Side-chain swaps in a minibinder for a Lysinibacillus helix-loop-helix protein

The starting design is a 90-residue minibinder that sits against a mostly helical surface of its target, a basic helix-loop-helix domain-containing protein from Lysinibacillus. All structures and binding changes here are computational predictions, not laboratory observations.

Target sequence: MGQLKLSDIQKQVAELDNKKKFYLDKENDHFIYYYPKFAEDKINEIFEELISTGEYCKENKLDKLSTYDKAMEYLQFLIIKHFTSLKDELENETFDTHYKTMKALEKKGLHRVFLDHMFDSAEVIKVLERKNGVEKLGELVMIELEKDERNKNRQLHVLGK

Starting design: MSEEEKDIEKLKKILDKIIEKIKPKTWRELNLILLLKIAKKFFFPEKYAKKFLEKGLITKEDYEELIELSRKHGDKLPEILKEALDKLLS

Predicted starting complex, target first:
């Protein structure tokens, strides 16, 4: 391997734009496009969207990303959205449509199929190794934990000890 | 650096070793890795040290240090993180 050239960079970037078909039902030509390699700019988009969605839910008093489990559920969905053709279909859609799509994927078990079989786990781990994104997720979860502890303390006080 | 700050750094080092031993095959293991990365800024209750040892994720030496840190500083881990950790370590 020699010195890194502009042409080497251009080839590597082109590979990141490559999409593949994943067949859900080959007989009926039912498939989804996905990215086999995860580009870092898309990983950044996932965390930016996760945090802004958490802020939206807090501002609107929605109990959707209020626990670690709920936040991880949505992170899992955002990985699927941004690395498949679902991104184009969800472009400019509301949070309600996103959340309903997430729950529909889960109802059919497709979230497990995509994350455990379609995607390469080495690529998925790149998302989890993104230091800045993990720190921001931790901050989001900690804000909701402080709110939850206050509610628990008020309940104990009202019940009379 | 305060003694508490030195002790949280000791905790982080042990938890980082645990994270490196988890083989991320499915979303469950990836989820546990992320949970530990978020939780490692808090002192853990004593019960998790035993769970990590049973799963082969720490040495006996690191187990004993975790126990000492837990007894010295108490349980600082938020309840919601404990709920998730109990589920993922079950």
């Amino acid at each position: 391997m020699g010195q890194l050239k502009l042409s080497d960079i251009q080839k590597q970037v082109a590979e990141l734009d490559n999409k593949k078909k994943f067949y859900l039902d080959k007989e009926n030509d039912h498939f989804i496009y996905y990215y086999p390699k995860f580009a870092e700019d898309k990983i950044n988009e996932i965390f930016e969207e996760l945090i802004s969605t958490g802020e939206y839910c807090k501002e609107n008093k929605l109990d959707k990303l209020s626990t670690y489990d709920k936040a991880m559920e949505y992170l899992q969905f955002l990985i699927i959205k941004h690395f498949t053709s679902l991104k184009d279909e969800l472009e400019n859609e509301t949070f309600d449509t996103h959340y309903k799509t997430m729950k529909a994927l889960e109802k059919k078990g497709l979230h497990r199929v995509f994350l455990d079989h379609m995607f390469d786990s080495a690529e998925v781990i790149k998302v989890l190794e993104r230091k800045n994104g993990v720190e921001k997720l931790g901050e989001l979860v900690m804000i909701e934990l402080e709110k939850d502890e206050r509610n628990k303390n008020r309940q104990l006080h009202v019940l009379g000890k | 650096m305060s003694e508490e700050e030195k002790d949280i750094e000791k905790l982080k080092k042990i938890l980082d070793k645990i994270i490196e031993k988890i083989k991320p095959k499915t979303w469950r293991e990836l989820n546990l890795i992320l949970l530990l990365k978020i939780a490692k800024k808090f002192f853990f209750p004593e019960k998790y040290a035993k769970k990590f040892l049973e799963k082969g994720l720490i040495t006996k030496e690191d187990y004993e240090e975790l126990i000492e840190l837990s007894r010295k500083h108490g349980d600082k881990l938020p309840e919601i993180l404990k709920e998730a950790l109990d589920k993922l370590l079950s």

The binder's helix 2 supplies much of the interface through Trp27, Leu30, Asn31, Leu34, Leu35 and Ile38. These face a largely nonpolar stretch of the target that includes Tyr68, Met72, Val124 and Leu137. Helix 5 of the binder also meets target Tyr68, and loops add further contacts. Each mutant carries swaps in the binder and is compared with the parent sequence, meaning the best design so far.

1. Tryptophan 27 to tyrosine, together with alanine 84 to leucine, is strongly disfavored by the calculation. In the parent, Trp27 lies against target Met72, Gln76, Ile79, Leu115 and Val124 and hydrogen-bonds to Gln76, while Ala84 in helix 5 touches target Tyr68. The mutant has no reliable bound structure. A smaller ring could leave a gap and leucine could crowd Tyr68, but this pair cannot separate the two effects.

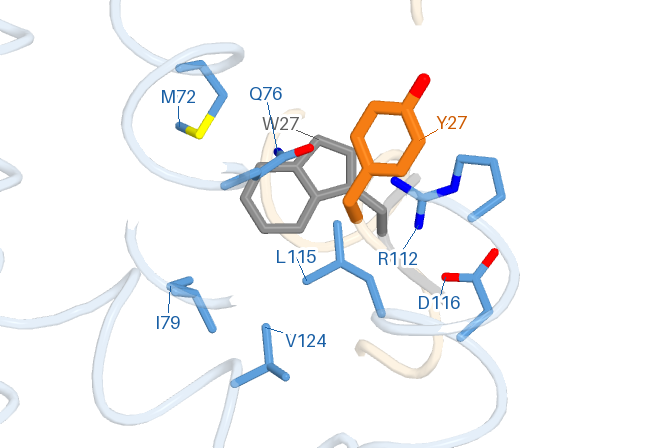
Tryptophan 27 to tyrosine near target Met72, Gln76 and Leu115, with the old side chain gray, the new one orange and target residues blue. Dashes in these pictures mark polar contacts in a single prediction; only those that persist from model to model count as bonds in the text.

2. The calculation disfavors proline 78 to lysine. This loop proline rests on target Leu145, and the lysine mutant cannot be placed with confidence. Proline restricts the backbone, so replacing it may loosen the loop leading into helix 5.

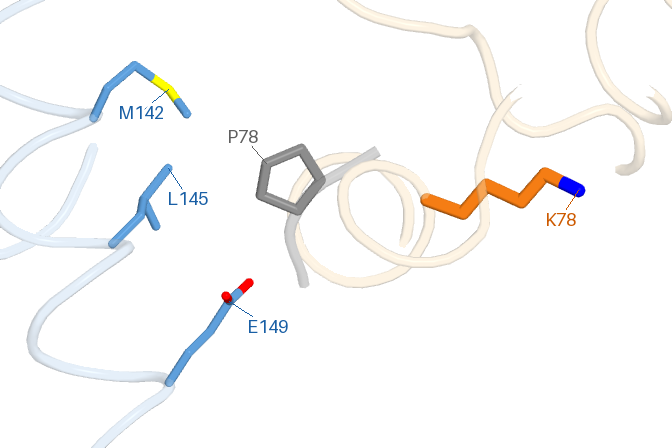
Proline 78 to lysine, overlaid on the parent's pose, with target Met142, Leu145 and Glu149.

3. Leucine 34 to glutamate, in helix 2, is disfavored. The leucine contacts target Met72, Val134 and Leu137, all nonpolar. No dependable pose emerges for the mutant, but a likely cost is stripping water from a charged group to put it among those residues.

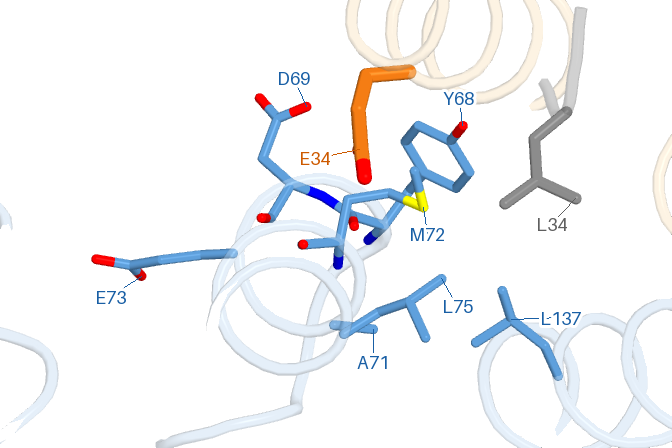
Leucine 34 to glutamate, overlaid on the parent's pose, near target Tyr68, Met72 and Leu137.

4. Leucine 34 to alanine is favored by the calculation and enters the parent sequence. Alanine gives up leucine's contacts with target Met72, Val134 and Leu137 and touches Leu128 instead, while binder Pro24 loses its contact with target Ile125. These changes do not readily explain the gain. Perhaps a compact nonpolar side chain lets helix 2 settle more comfortably.

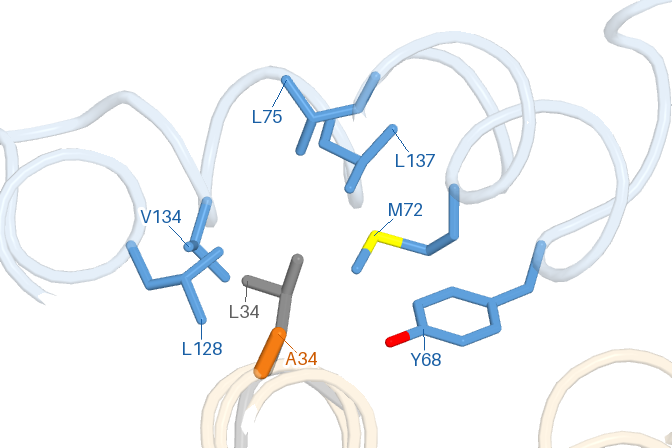
Leucine 34 to alanine among target Met72, Leu128, Val134 and Leu137.

5. Changing leucine 81 to aspartate is strongly disfavored. Leu81 reaches from helix 5 to target Tyr68, and the model finds no convincing arrangement for the mutant. Short, charged aspartate is probably a poor substitute for a hydrocarbon surface against an aromatic ring.

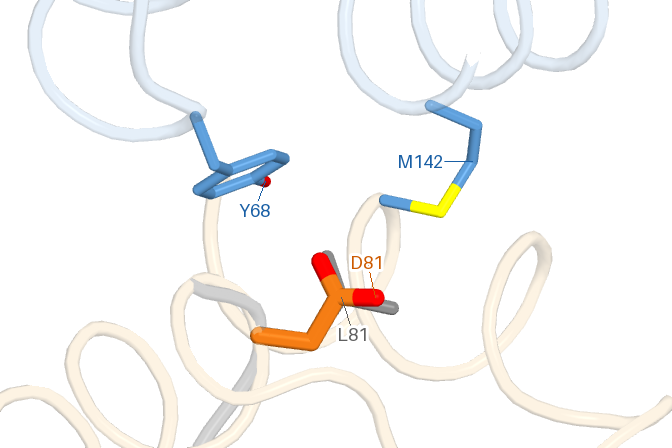
Leucine 81 to aspartate, overlaid on the parent's pose, with target Tyr68 and Met142.

6. Alanine 84 to leucine, now alone, is heavily disfavored by the calculation. Alanine's methyl group lies against target Tyr68, and with leucine the pose becomes uncertain, suggesting there is little spare room. This swap could be enough to account for mutant 1, so the effect of tyrosine at binder position 27 remains unknown.

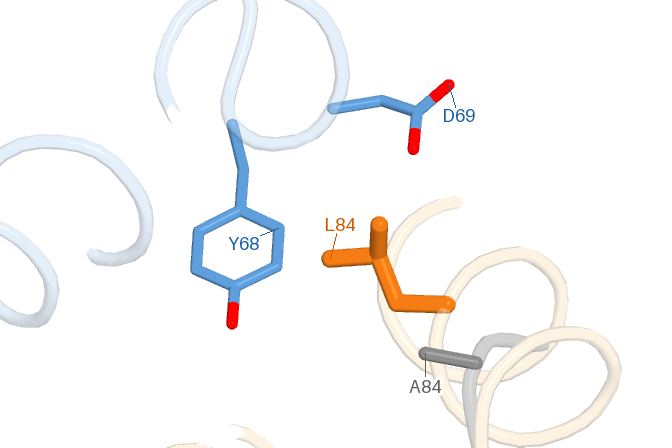
Alanine 84 to leucine beside target Tyr68 and Asp69.

7. The calculation strongly disfavors proline 78 to isoleucine. Isoleucine could in principle suit the proline's nonpolar neighbor, target Leu145, yet no trustworthy complex results. With lysine also disfavored, the inference is that this loop depends on proline's shape or rigidity.

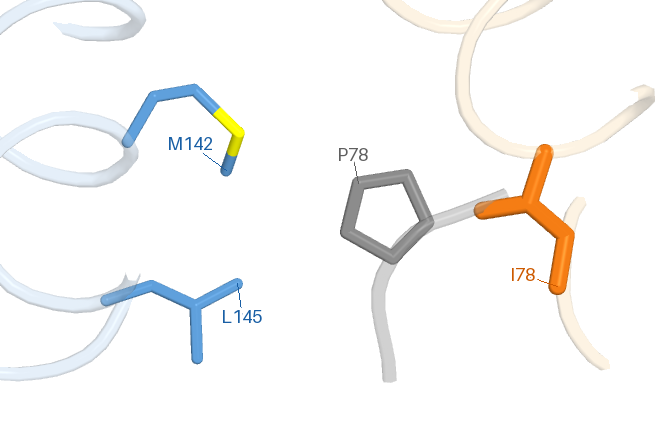
Proline 78 to isoleucine, overlaid on the parent's pose, with target Met142 and Leu145.

8. Leucine 35 to isoleucine is disfavored by a wide margin. Leu35, in helix 2, presses against target Tyr68 and makes a backbone hydrogen bond to it, whereas the mutant's contacts cannot be assigned reliably. The two side chains are isomers, so the trouble probably comes from isoleucine branching closer to the backbone.

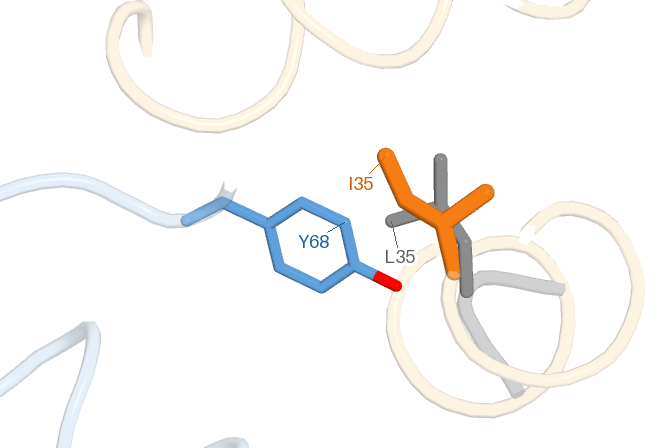
Leucine 35 to isoleucine next to target Tyr68.

9. Swapping leucine 35 to glutamate is also strongly disfavored. The model offers no secure pose to compare with leucine's fit against target Tyr68. Glutamate generally sits well in helices, so lost nonpolar packing and a charge beside the ring are the likelier causes.

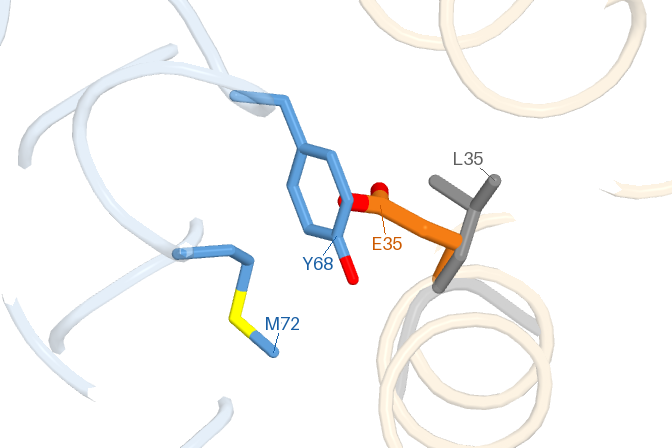
Leucine 35 to glutamate, overlaid on the parent's pose, with target Tyr68 and Met72.

10. Lysine 37 to arginine leaves the prediction essentially unchanged, and the parent keeps lysine. Both residues reach from helix 2 to target Val134, and arginine adds a hydrogen bond to the backbone of target Leu128. Meanwhile, binder Pro24 regains its contact with target Ile125 but loses a backbone hydrogen bond to target Ser121. These changes may cancel out.

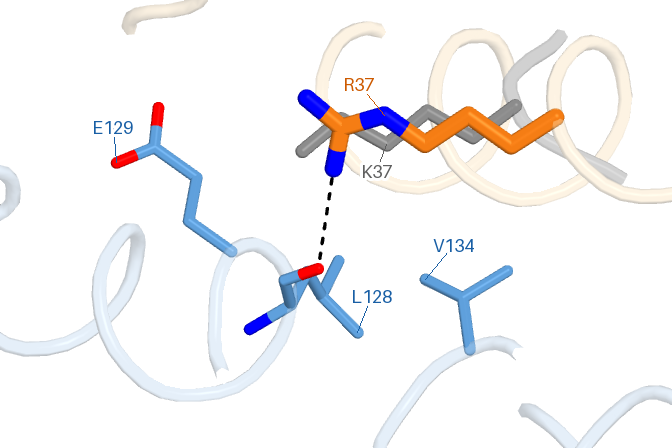
Lysine 37 to arginine near target Leu128, Glu129 and Val134.

11. Lysine 25 to arginine, together with isoleucine 80 to glutamine, is strongly favored, and both swaps join the parent sequence. Loop position 25 only grazes the target with either residue. In helix 5, Ile80 contacts target Val141 and Leu145, whereas Gln80 contacts target Thr67 and Leu145 and hydrogen-bonds to the Tyr68 backbone. Elsewhere, binder Ala34 shifts from target Leu128 to Met72 and Val134, and binder Lys37 bonds to the Leu128 backbone. Glutamine's mix of packing and hydrogen bonding is a plausible cause, though this mutant does not isolate it.

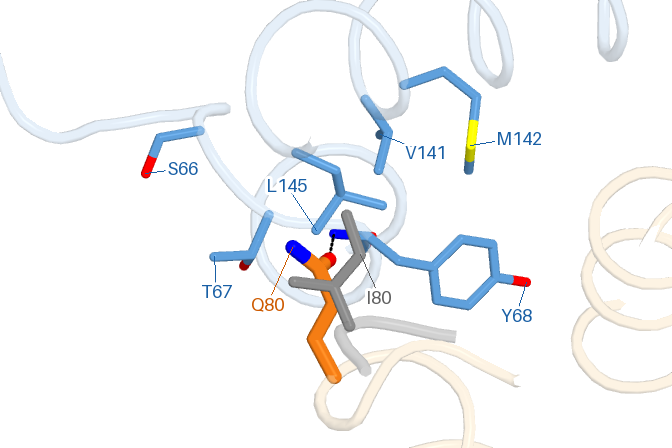
Isoleucine 80 to glutamine among target Thr67, Tyr68, Val141 and Leu145.

12. With leucine 35 to tyrosine, the mutant is heavily disfavored. Leucine's contact with target Tyr68 gives way to an ill-defined complex, perhaps because a second ring is too bulky here. Alongside isoleucine and glutamate, this result suggests that the site selects for leucine's particular shape.

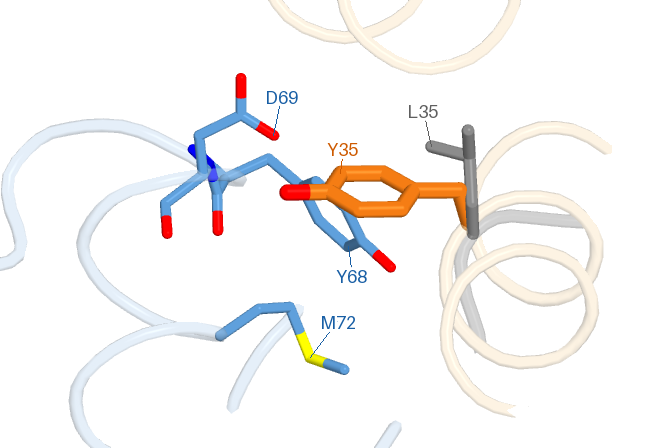
Leucine 35 to tyrosine, overlaid on the parent's pose, with target Tyr68, Asp69 and Met72.

13. Reverting arginine 25 to lysine makes no appreciable difference to the calculation, so arginine stays. Arginine brushes target Ser121 and lysine brushes Asp116 and Ser121, while binder Ala34 loses contact with target Val134. Because this mutant keeps Gln80 and holds its standing, the gain in mutant 11 can be assigned to the glutamine.

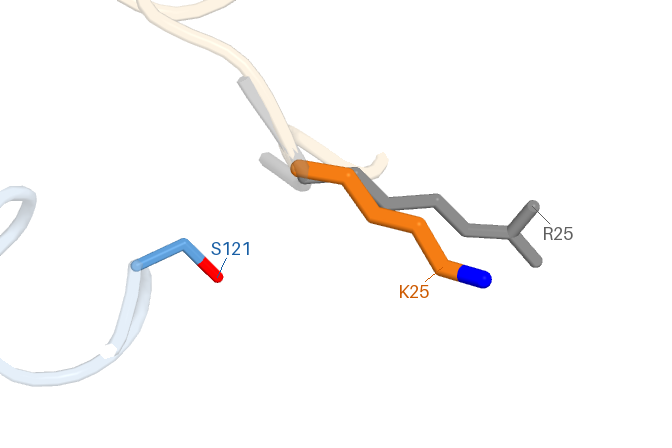
Arginine 25 to lysine beside target Ser121.

14. Alanine 34 to glycine is strongly disfavored by the calculation. Alanine contacts target Met72 and Val134, but glycine merely skims Tyr68, and a new contact between binder Trp27 and target Arg112 does not compensate. Losing the methyl group removes packing and probably destabilizes helix 2, since glycine makes a backbone more flexible.

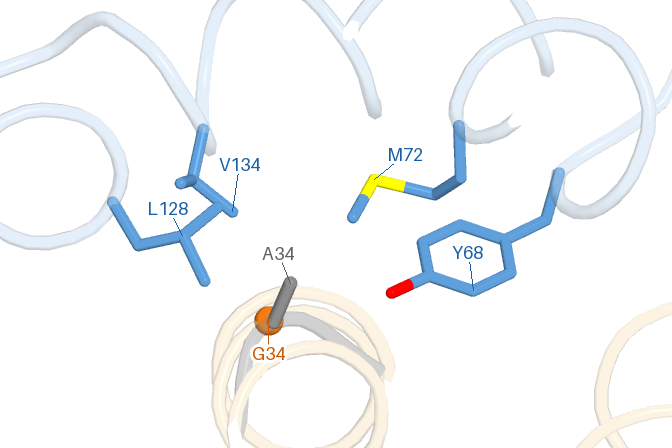
Alanine 34 to glycine among target Tyr68, Met72, Leu128 and Val134.

15. Leucine 30 to isoleucine is favored by a wide margin and is carried into the parent sequence. Both side chains meet target Val124, Ile125 and Leu128, so their partners alone do not explain the result. Further along helix 2, Ala34 trades target Met72 and Val134 for Leu128, Lys37 trades its bond to target Leu128 for contact with Val134, and Ile38 picks up target Leu137. Isoleucine may fit its nonpolar patch in a way that seats the whole helix better.

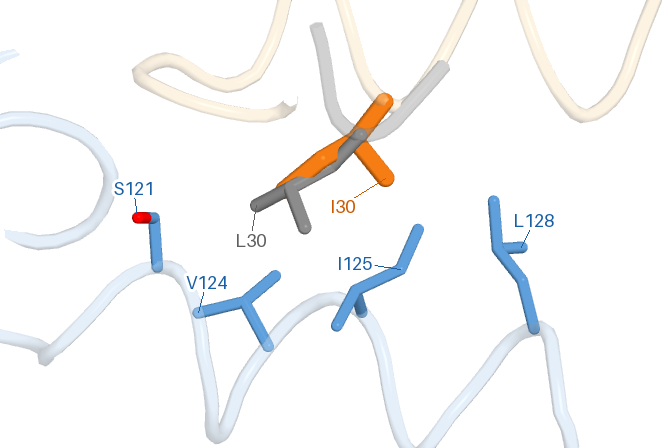
Leucine 30 to isoleucine with target Ser121, Val124, Ile125 and Leu128.

16. Arginine 25 to methionine, combined with lysine 76 to glycine, comes out about level with the parent, and neither swap is kept. Position 25 stays in glancing contact with target Ser121, and position 76 has no consistent target contact before or after. Both loop side chains appear to contribute little to the interface.

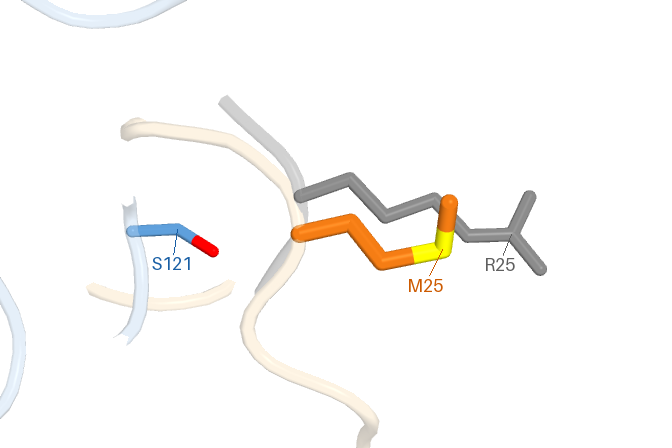
Arginine 25 to methionine beside target Ser121.

17. Isoleucine 30 to phenylalanine, paired with lysine 37 to arginine, is disfavored. Phe30 keeps target Val124, Ile125 and Leu128 and adds Ser121, while Arg37 bonds to the target's Leu128 backbone in place of lysine's contact with Val134. Binder Ala34 gains target Met72, but binder Trp27 loses both its hydrogen bond to target Gln76 and its contact with Val124. The bulky ring may be displacing Trp27. It is the likelier cause, since the arginine swap is neutral in mutant 10, though that involves a different parent.

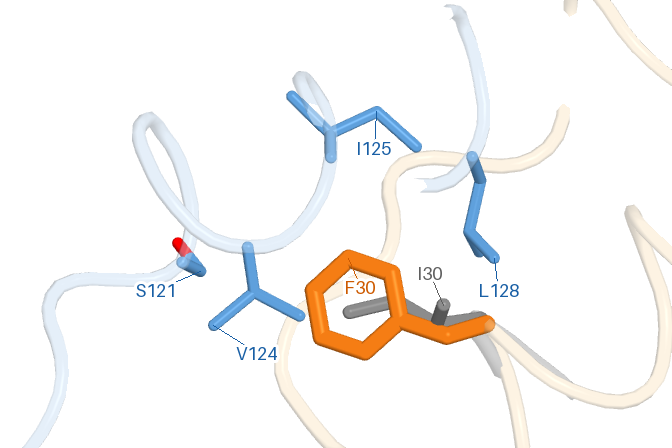
Isoleucine 30 to phenylalanine with target Ser121, Val124, Ile125 and Leu128.

18. Glutamate 5 to asparagine, together with isoleucine 38 to glutamine, is strongly disfavored by the calculation. Glu5, in helix 1, makes no lasting contact with the target, whereas Ile38 nestles among target Tyr68, Val134, Leu137 and Gly138. The mutant cannot be positioned reliably. A polar amide in that nonpolar site is the more plausible cause, although neither swap is tested alone.

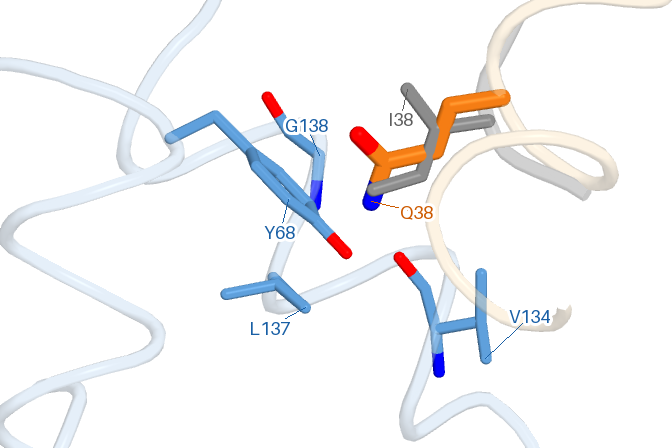
Isoleucine 38 to glutamine, overlaid on the parent's pose, with target Tyr68, Val134, Leu137 and Gly138.

The best design overall is mutant 15, which is strongly favored over the start and has a confidently predicted interface. It carries lysine 25 to arginine, leucine 30 to isoleucine, leucine 34 to alanine and isoleucine 80 to glutamine.

Final design: MSEEEKDIEKLKKILDKIIEKIKPRTWREINLIALLKIAKKFFFPEKYAKKFLEKGLITKEDYEELIELSRKHGDKLPEQLKEALDKLLS

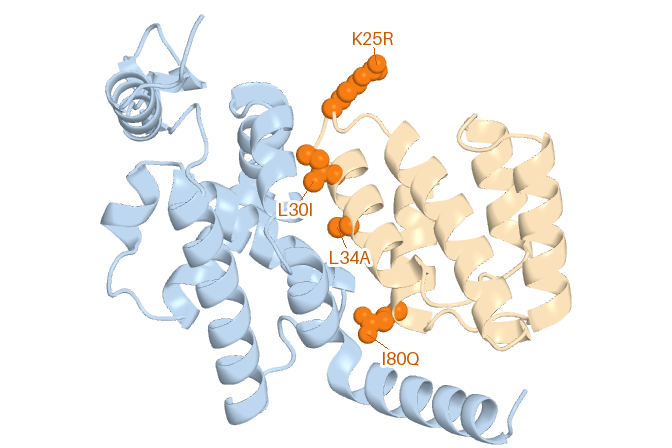
The final complex, with the target pale blue, the binder pale orange and side chains that differ from the start as orange spheres.

For this target, the predictions favor a closely fitted nonpolar face on the binder's helix 2, with isoleucine at 30, alanine at 34, leucine at 35 and probably isoleucine at 38. Binder Trp27 appears to anchor one end through broad packing and a hydrogen bond to target Gln76, although it is never swapped alone. Target Tyr68 is a focal point, surrounded by binder Asn31, Leu35, Ile38, Leu81 and a small Ala84, and glutamine is favored at binder position 80, where it can reach that tyrosine's backbone. Proline is preferred at 78, while loop positions 25 and 76 tolerate the swaps tried. The modelled salt bridge from binder Lys87 to target Asp69 remains untested.

The predictions argue against negative charge at binder positions 34, 35 and 81, glycine at 34, a differently shaped side chain at 35, and extra bulk at 84. Less certainly, they also disfavor an aromatic ring at 30 and a polar side chain at 38.